# Side-chain substitutions in a minibinder against a DUF3168 protein

A valine on one strand of the target, a DUF3168 domain-containing protein, sits where two helices of a 64-residue minibinder come together. Structures and outcomes alike are computational predictions, assessed at the interface, and are not measurements.

Target: MLLSEVREYLKTKIECPQWYIGKIDATKEQCIGIYSIRGPRNHIALGGLENTSYSTKAISILVHWGKNANIAEQKAQEVFNVLFGQDAVIGGKRVIDFKMITTEPIGVGTDKNNIYEYVIEVNIIHER

Starting binder: NRIERELRRLYATYGLRAEYLYDLLRDQFSPEEALYYAQEFFRKNGAQAGIADIFAYYDEVLNQ

Folding the sequences together gives this model.
Amino acid sequence: MLLSEVREYLKTKIECPQWYIGKIDATKEQCIGIYSIRGPRNHIALGGLENTSYSTKAISILVHWGKNANIAEQKAQEVFNVLFGQDAVIGGKRVIDFKMITTEPIGVGTDKNNIYEYVIEVNIIHER
Amino acid sequence: NRIERELRRLYATYGLRAEYLYDLLRDQFSPEEALYYAQEFFRKNGAQAGIADIFAYYDEVLNQ
């Protein structure tokens, strides 16, 4: 599953002026970046166990959303809610589960431009 | 202990970004290593660095 396929899925659910893969332009007041930072580690090391029909895509979603704390928090929660508990097909593959790493978006304060930022960490469990 | 005192100082200085960065580093590194890299990040990038800078730094550290 590609980060660009995840981006295209999120674009169908979320209004956002600008989307990025593996970066952002922090000078934008509102944007969302999709990153592969925390990948699964032990898939290959398990050795030839029974064939599984599923893979995991670990992603981090950076919500970089303006100078109003309430608006930024609401946007971060919107992104969380389009994942948690939802059925989806991404890149032509059925999503089995969106495993949210935390119970809510991770608030991290503002950056050097006073833009509020949140991180959403999710493991996308999907058919191969 | 020394690591806990240094972490409290780092968090008091740099806030939630330091807390996030240390937690991220702890996925791959010992408490002492994670503390070192977190301190190094803020030394290089300053107090106002954003999450995108943290992600770029983490990727750099992992690829050394």

That valine is target V108. Binder L16, R17 and Y20 reach it from helix 2, and I51 from helix 4. Further along helix 4, F55 lies against target Y35, I37, S60 and V119. Binder D23 and D27 form salt bridges with target R38, while the loop residue Q48 meets target K112. Every substitution is in the binder, and each mutant is compared with the baseline, the best design up to that point.

## R17→D/Q48→Y/F55→L

If the binder is edited by R17→D/Q48→Y/F55→L, it is predicted to bind much less strongly. No reliable pose emerges. In the baseline, R17 hydrogen-bonds to the backbone of target T110, Q48 pairs backbone to backbone with target K112, and F55 covers a largely nonpolar patch. Aspartate reverses the charge and leucine offers less surface, but their effects cannot be separated.

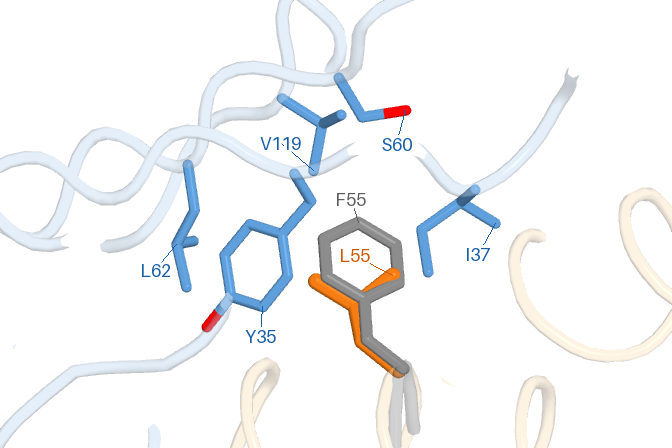
F55→L, overlaid on the earlier pose, near target Y35, I37, S60 and V119, with the old side chain gray, the new one orange and target residues blue. Here and below, any dashes link polar atoms that lie close in one sampled model; the text goes by what most predictions agree on, which may be fewer bonds.

## Y20→L/A52→V/Y58→V

With Y20→L/A52→V/Y58→V included, the binder is expected to fall far short of the baseline. Its placement is uncertain. Y20 normally rests on target I106, V108 and V119 and hydrogen-bonds to E121, a bond leucine cannot make. The valines replace side chains touching target I24 and I37, and may also weaken helix 4.

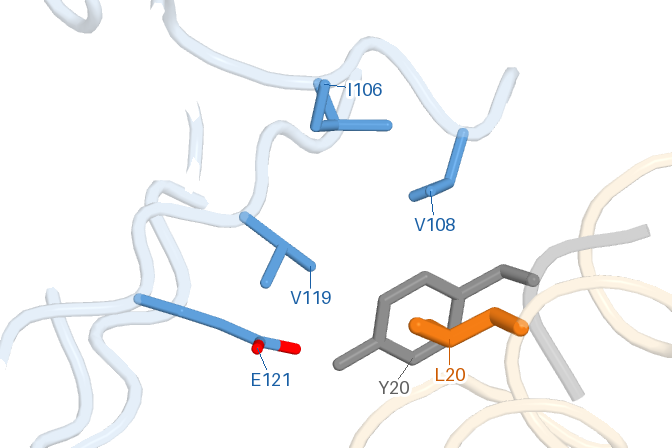
Y20→L with target I106, V108, V119 and E121.

## R9→E/Q48→K/F55→L

Carrying R9→E/Q48→K/F55→L, the binder is modelled as binding far worse. It has no dependable pose. R9, in helix 1, has no lasting target contact to lose, whereas Q48 and F55 both lie in the interface. The recurrence of F55→L suggests a need for an aromatic ring there, without isolating it.

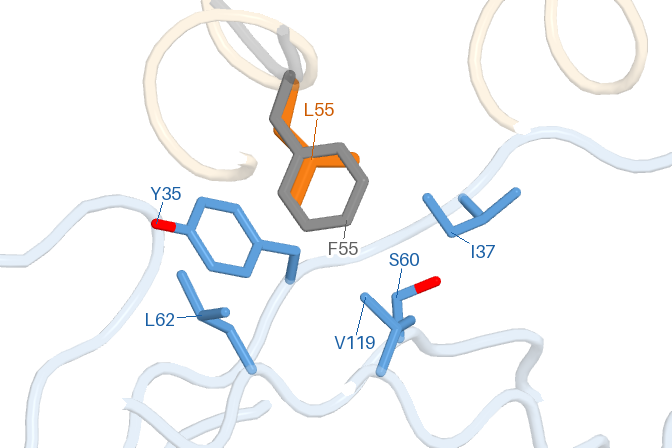
F55→L with target Y35, I37, S60, L62 and V119.

## L24→E/Q48→A

Should the binder carry L24→E/Q48→A, its predicted affinity drops sharply. The complex cannot be placed with confidence. In the baseline, L24 in helix 2 leans on target R38 and Q48 on K112. Glutamate could in principle pair with the arginine, but both substitutions give up packing surface.

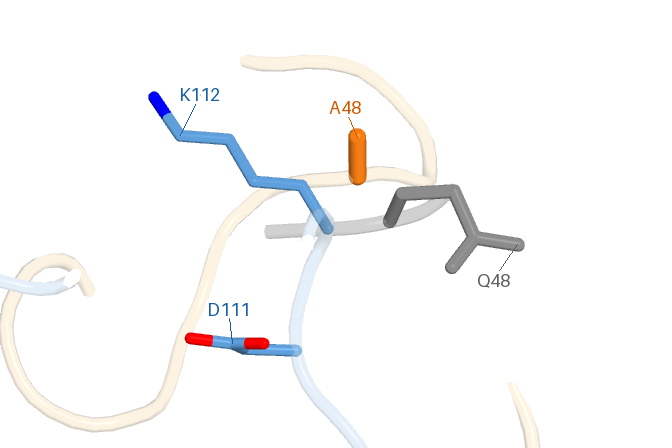
Q48→A with target D111 and K112.

## G50→S/A52→S/D59→E

Editing by G50→S/A52→S/D59→E is predicted to strengthen binding. In helix 4, position 52 trades packing on target I24 for packing and a hydrogen bond with Y35. D59 has no lasting contact, but the longer E59 reaches target I37 and R38, forming a salt bridge and a backbone hydrogen bond with the arginine. S50, in the loop, makes no persistent contact.

Elsewhere, binder R17 gains a salt bridge with target E117, while I51 loses its contacts with E117 and V119. The new polar bonds plausibly explain the gain, and all three substitutions enter the baseline.

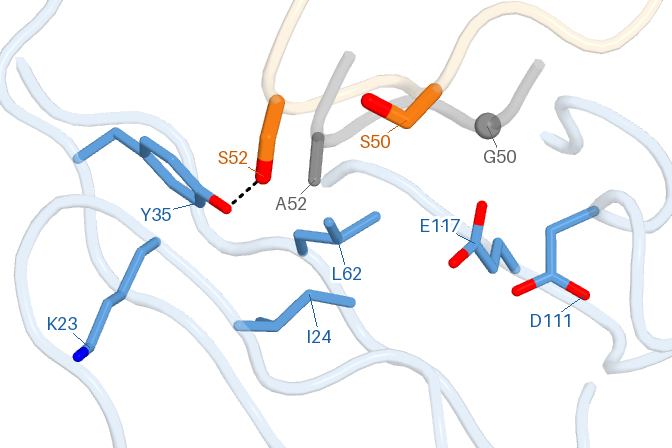
A52→S and G50→S with target I24, Y35, D111 and E117.

## Q48→N/S52→A/E59→D

As long as Q48→N/S52→A/E59→D is included, the binder is expected to underperform the baseline by a wide margin. Each side chain becomes shorter. N48 loses target K112, A52 only grazes Y35, and D59 no longer reaches R38. Binder N63 also loses its hydrogen bond to R38, and a salt bridge gained by D23 appears not to compensate.

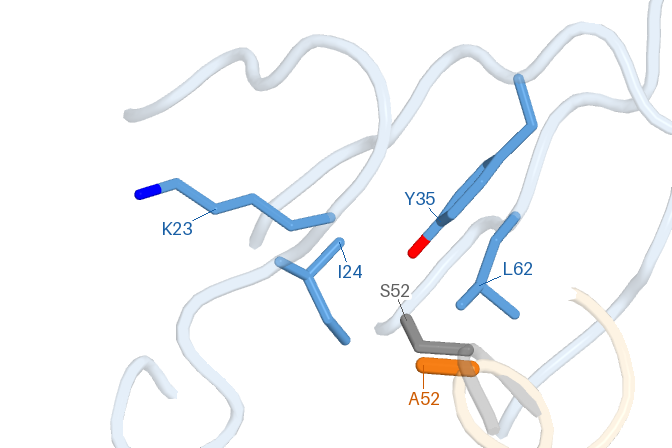
S52→A with target K23, I24, Y35 and L62.

## Q28→P/Q48→D/F55→A

Carrying Q28→P/Q48→D/F55→A, the binder has far weaker computed binding. No trustworthy pose results. Alanine removes the ring that covers target Y35 and I37, and aspartate puts a negative charge near target D111. Proline may distort helix 2, where Q28 only brushes target G39 and P40.

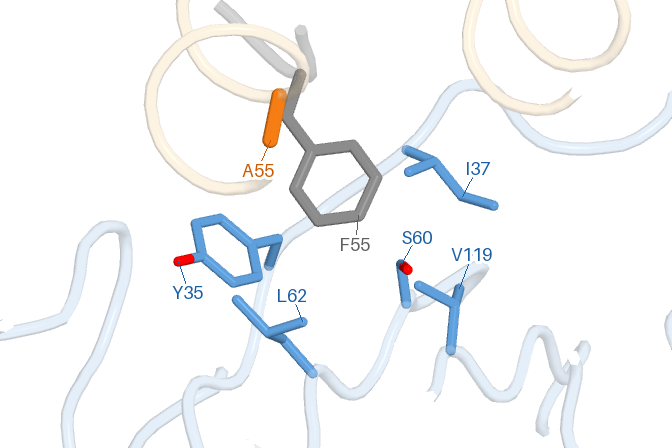
F55→A with target Y35, I37, S60, L62 and V119.

## L16→R/Q28→H/Q48→K

Should the binder carry L16→R/Q28→H/Q48→K, its predicted affinity rises. R16 keeps the packing on target V108 and adds a hydrogen bond to the G107 backbone. H28 turns a marginal contact into a bond with the target G39 backbone. K48 gives up glutamine's bond to the K112 backbone but hydrogen-bonds to target T110, backbone included, and lies along D111 and K112.

Lysine's reach and donor group seem to suit this spot, so the loss with R9→E/Q48→K/F55→L may stem from its companions. All three substitutions are carried forward.

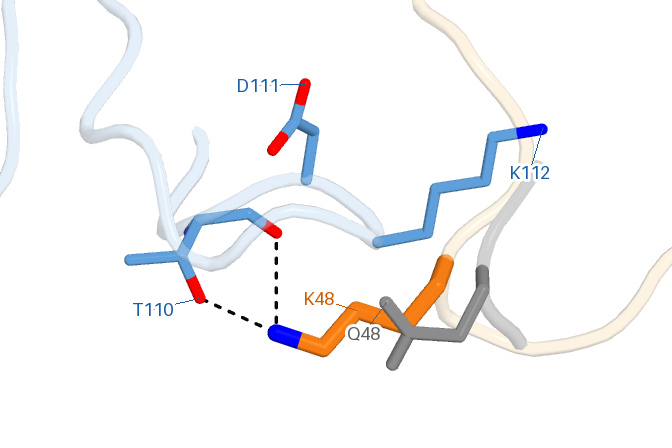
Q48→K with target T110, D111 and K112.

## L24→F/D27→L

If edited by L24→F/D27→L, the binder is predicted to bind much more weakly. F24 packs against target I37 and E121, which leucine scarcely reaches, and L27 touches target P40 as aspartate does. Binder H28 loses its bond to target G39. These modest changes do not explain so large a drop.

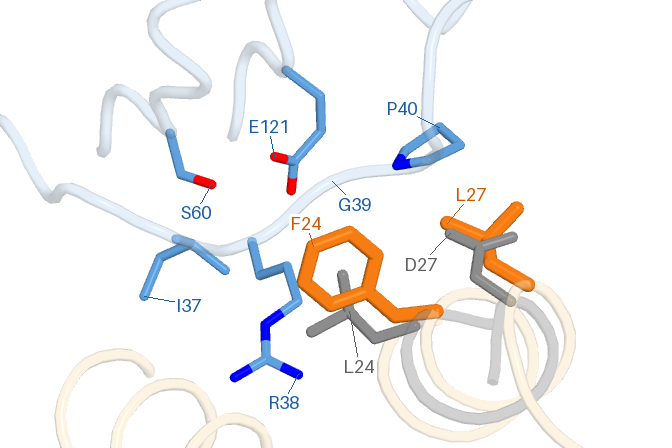
L24→F and D27→L with target I37, R38, P40 and E121.

## R16→L/F55→Y

With R16→L/F55→Y included, the binder is expected to outbind the baseline. Y55 retains the ring's packing on target Y35, I37 and S60, and its hydroxyl adds a hydrogen bond to S60. L16 stays on target V108 but lacks the bond to G107, and binder E59 loses its bond to the R38 backbone. The hydroxyl is the likeliest source of the gain, though it is not tested alone. Both substitutions are kept.

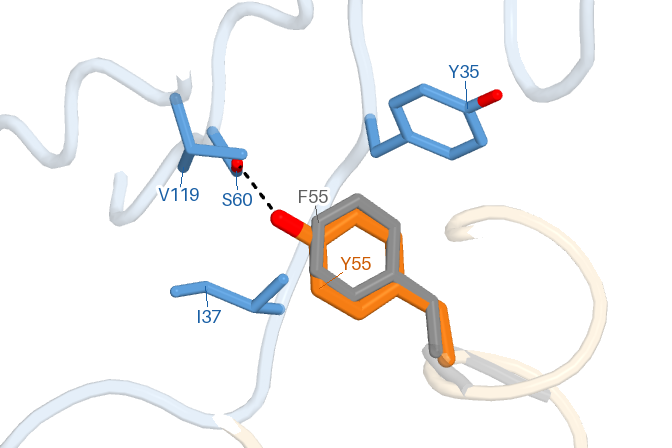
F55→Y with target Y35, I37, S60 and V119.

## Q39→K/S52→A/Y55→F

Carrying Q39→K/S52→A/Y55→F, the binder is modelled as binding worse than the baseline. Position 39, in helix 3, has no stable target contact either way. A52 and F55 keep their packing but lose the hydrogen bonds to target Y35 and S60. Binder Y58 gains contact with target I37 and E59 recovers its bond to the R38 backbone, so the missing hydroxyls probably account for the decline.

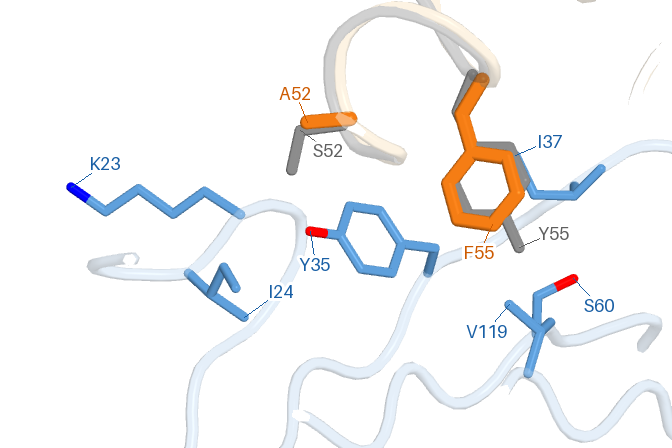
Y55→F and S52→A with target I24, Y35, I37 and S60.

## K48→H/A49→L

Should the loop carry K48→H/A49→L, predicted affinity falls steeply. H48 returns to backbone pairing with target K112, giving up the bonds to T110 and the packing on D111. L49, like alanine, makes only a glancing contact. Histidine is probably too short and rigid to stand in for lysine, although leucine may also disturb the loop.

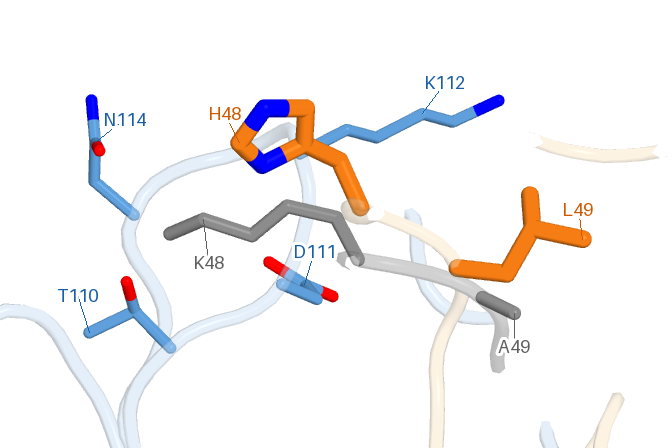
K48→H and A49→L with target T110, D111, K112 and N114.

## R17→Y/E59→Q

If the binder is edited by R17→Y/E59→Q, computed binding becomes much weaker. The pose is unreliable. Baseline R17 forms a salt bridge with target E117 and hydrogen-bonds to the V108 and T110 backbone, while E59 pairs with target R38. Neutral replacements can form neither salt bridge, a likely reason for the loss.

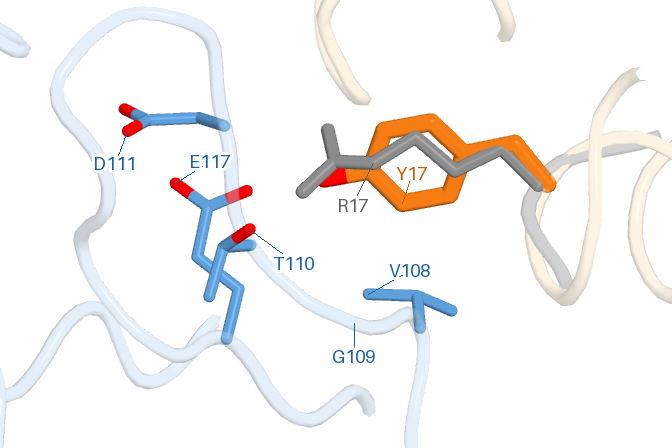
R17→Y, overlaid on the earlier pose, with target V108, T110, D111 and E117.

## I51→A/L62→M

As long as I51→A/L62→M is included, the binder is predicted to trail the baseline badly. No clear pose is found. Binder I51 normally sits against target L62 and V108, where alanine would likely leave a gap. Methionine is a milder change for binder L62, which rests on target R38 from helix 4.

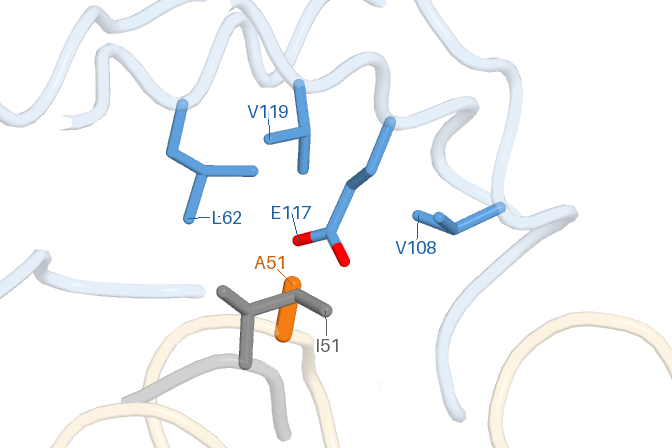
I51→A with target L62, V108, E117 and V119.

## L24→M/I51→R/E59→V

Carrying L24→M/I51→R/E59→V, the binder is expected to bind far worse. Its position on the target is unresolved. Arginine would bring a charge to the nonpolar contact with target L62 and V108, and valine cannot form a salt bridge with R38. L24 only grazes target E121, so methionine has little direct contact to disrupt.

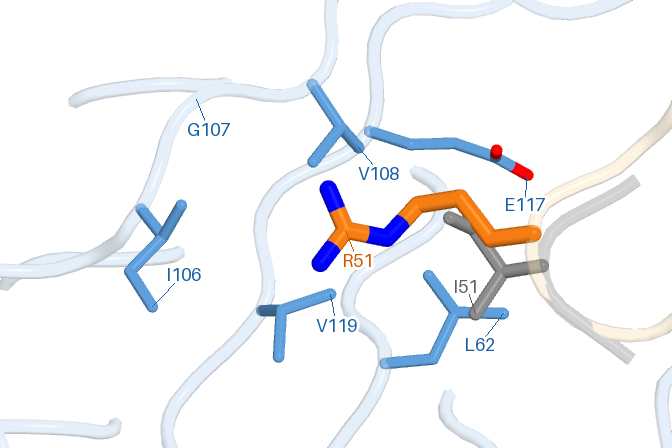
I51→R, overlaid on the earlier pose, with target L62, V108, E117 and V119.

## L24→P/E59→M/L62→T

Should the binder carry L24→P/E59→M/L62→T, its predicted affinity falls a long way. The binder shifts on the target. M59 and T62 both leave target R38, with methionine just skimming G22. P24 makes no lasting contact and may bend helix 2. Binder R17 loses its packing on target V108 and D111 and its salt bridge with E117. New contacts from I51 to target E117 and from S52 to I24 seem insufficient to offset this.

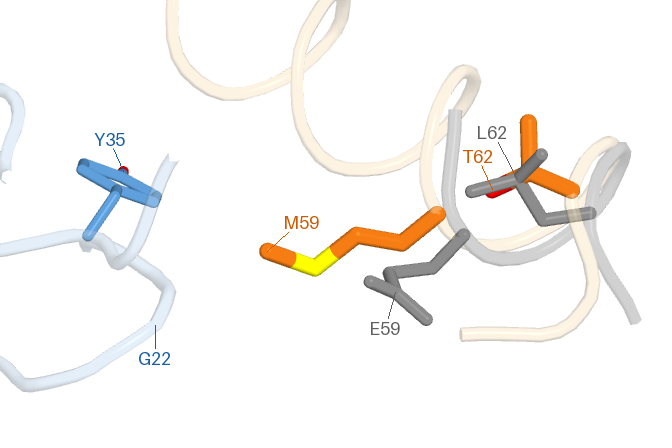
E59→M and L62→T, with the old binder overlaid on the new pose, near target G22 and Y35.

## The best design

The best design is the R16→L/F55→Y mutant, which differs from the start by Q28→H/Q48→K/G50→S/A52→S/F55→Y/D59→E. Its interface is modelled with confidence, and its predicted binding is far stronger than that of the starting binder.

Final binder: NRIERELRRLYATYGLRAEYLYDLLRDHFSPEEALYYAQEFFRKNGAKASISDIYAYYEEVLNQ

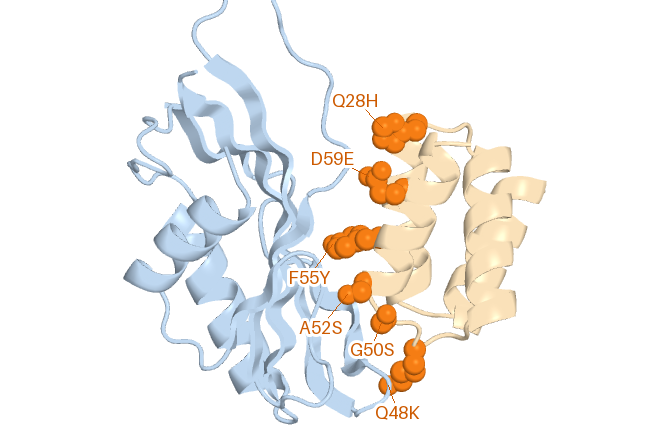
The whole final complex, with the target pale blue, the binder pale orange and side chains that differ from the start as orange spheres.

## What the target wants

The predictions favor nonpolar packing bordered by well-placed polar groups, although no substitution is tested alone. Around target V108, they favor binder L16 and a branched hydrophobic I51, with Y20 supplying both a ring and a hydrogen bond to target E121. Binder R17 and K48 provide long, positively charged donors, the arginine for target E117 and both for T110.

On helix 4, the models prefer hydroxyls: a small S52 for target Y35 and an aromatic Y55 for target S60. Target R38 is best met by an acid with the reach of E59, supported by binder H28, Y58, L62 and N63.

The same predictions argue against shrinking or charging position 51, removing the ring at 20 or 55, losing the charge at 17 or 59, shortening position 48 and placing proline in helix 2.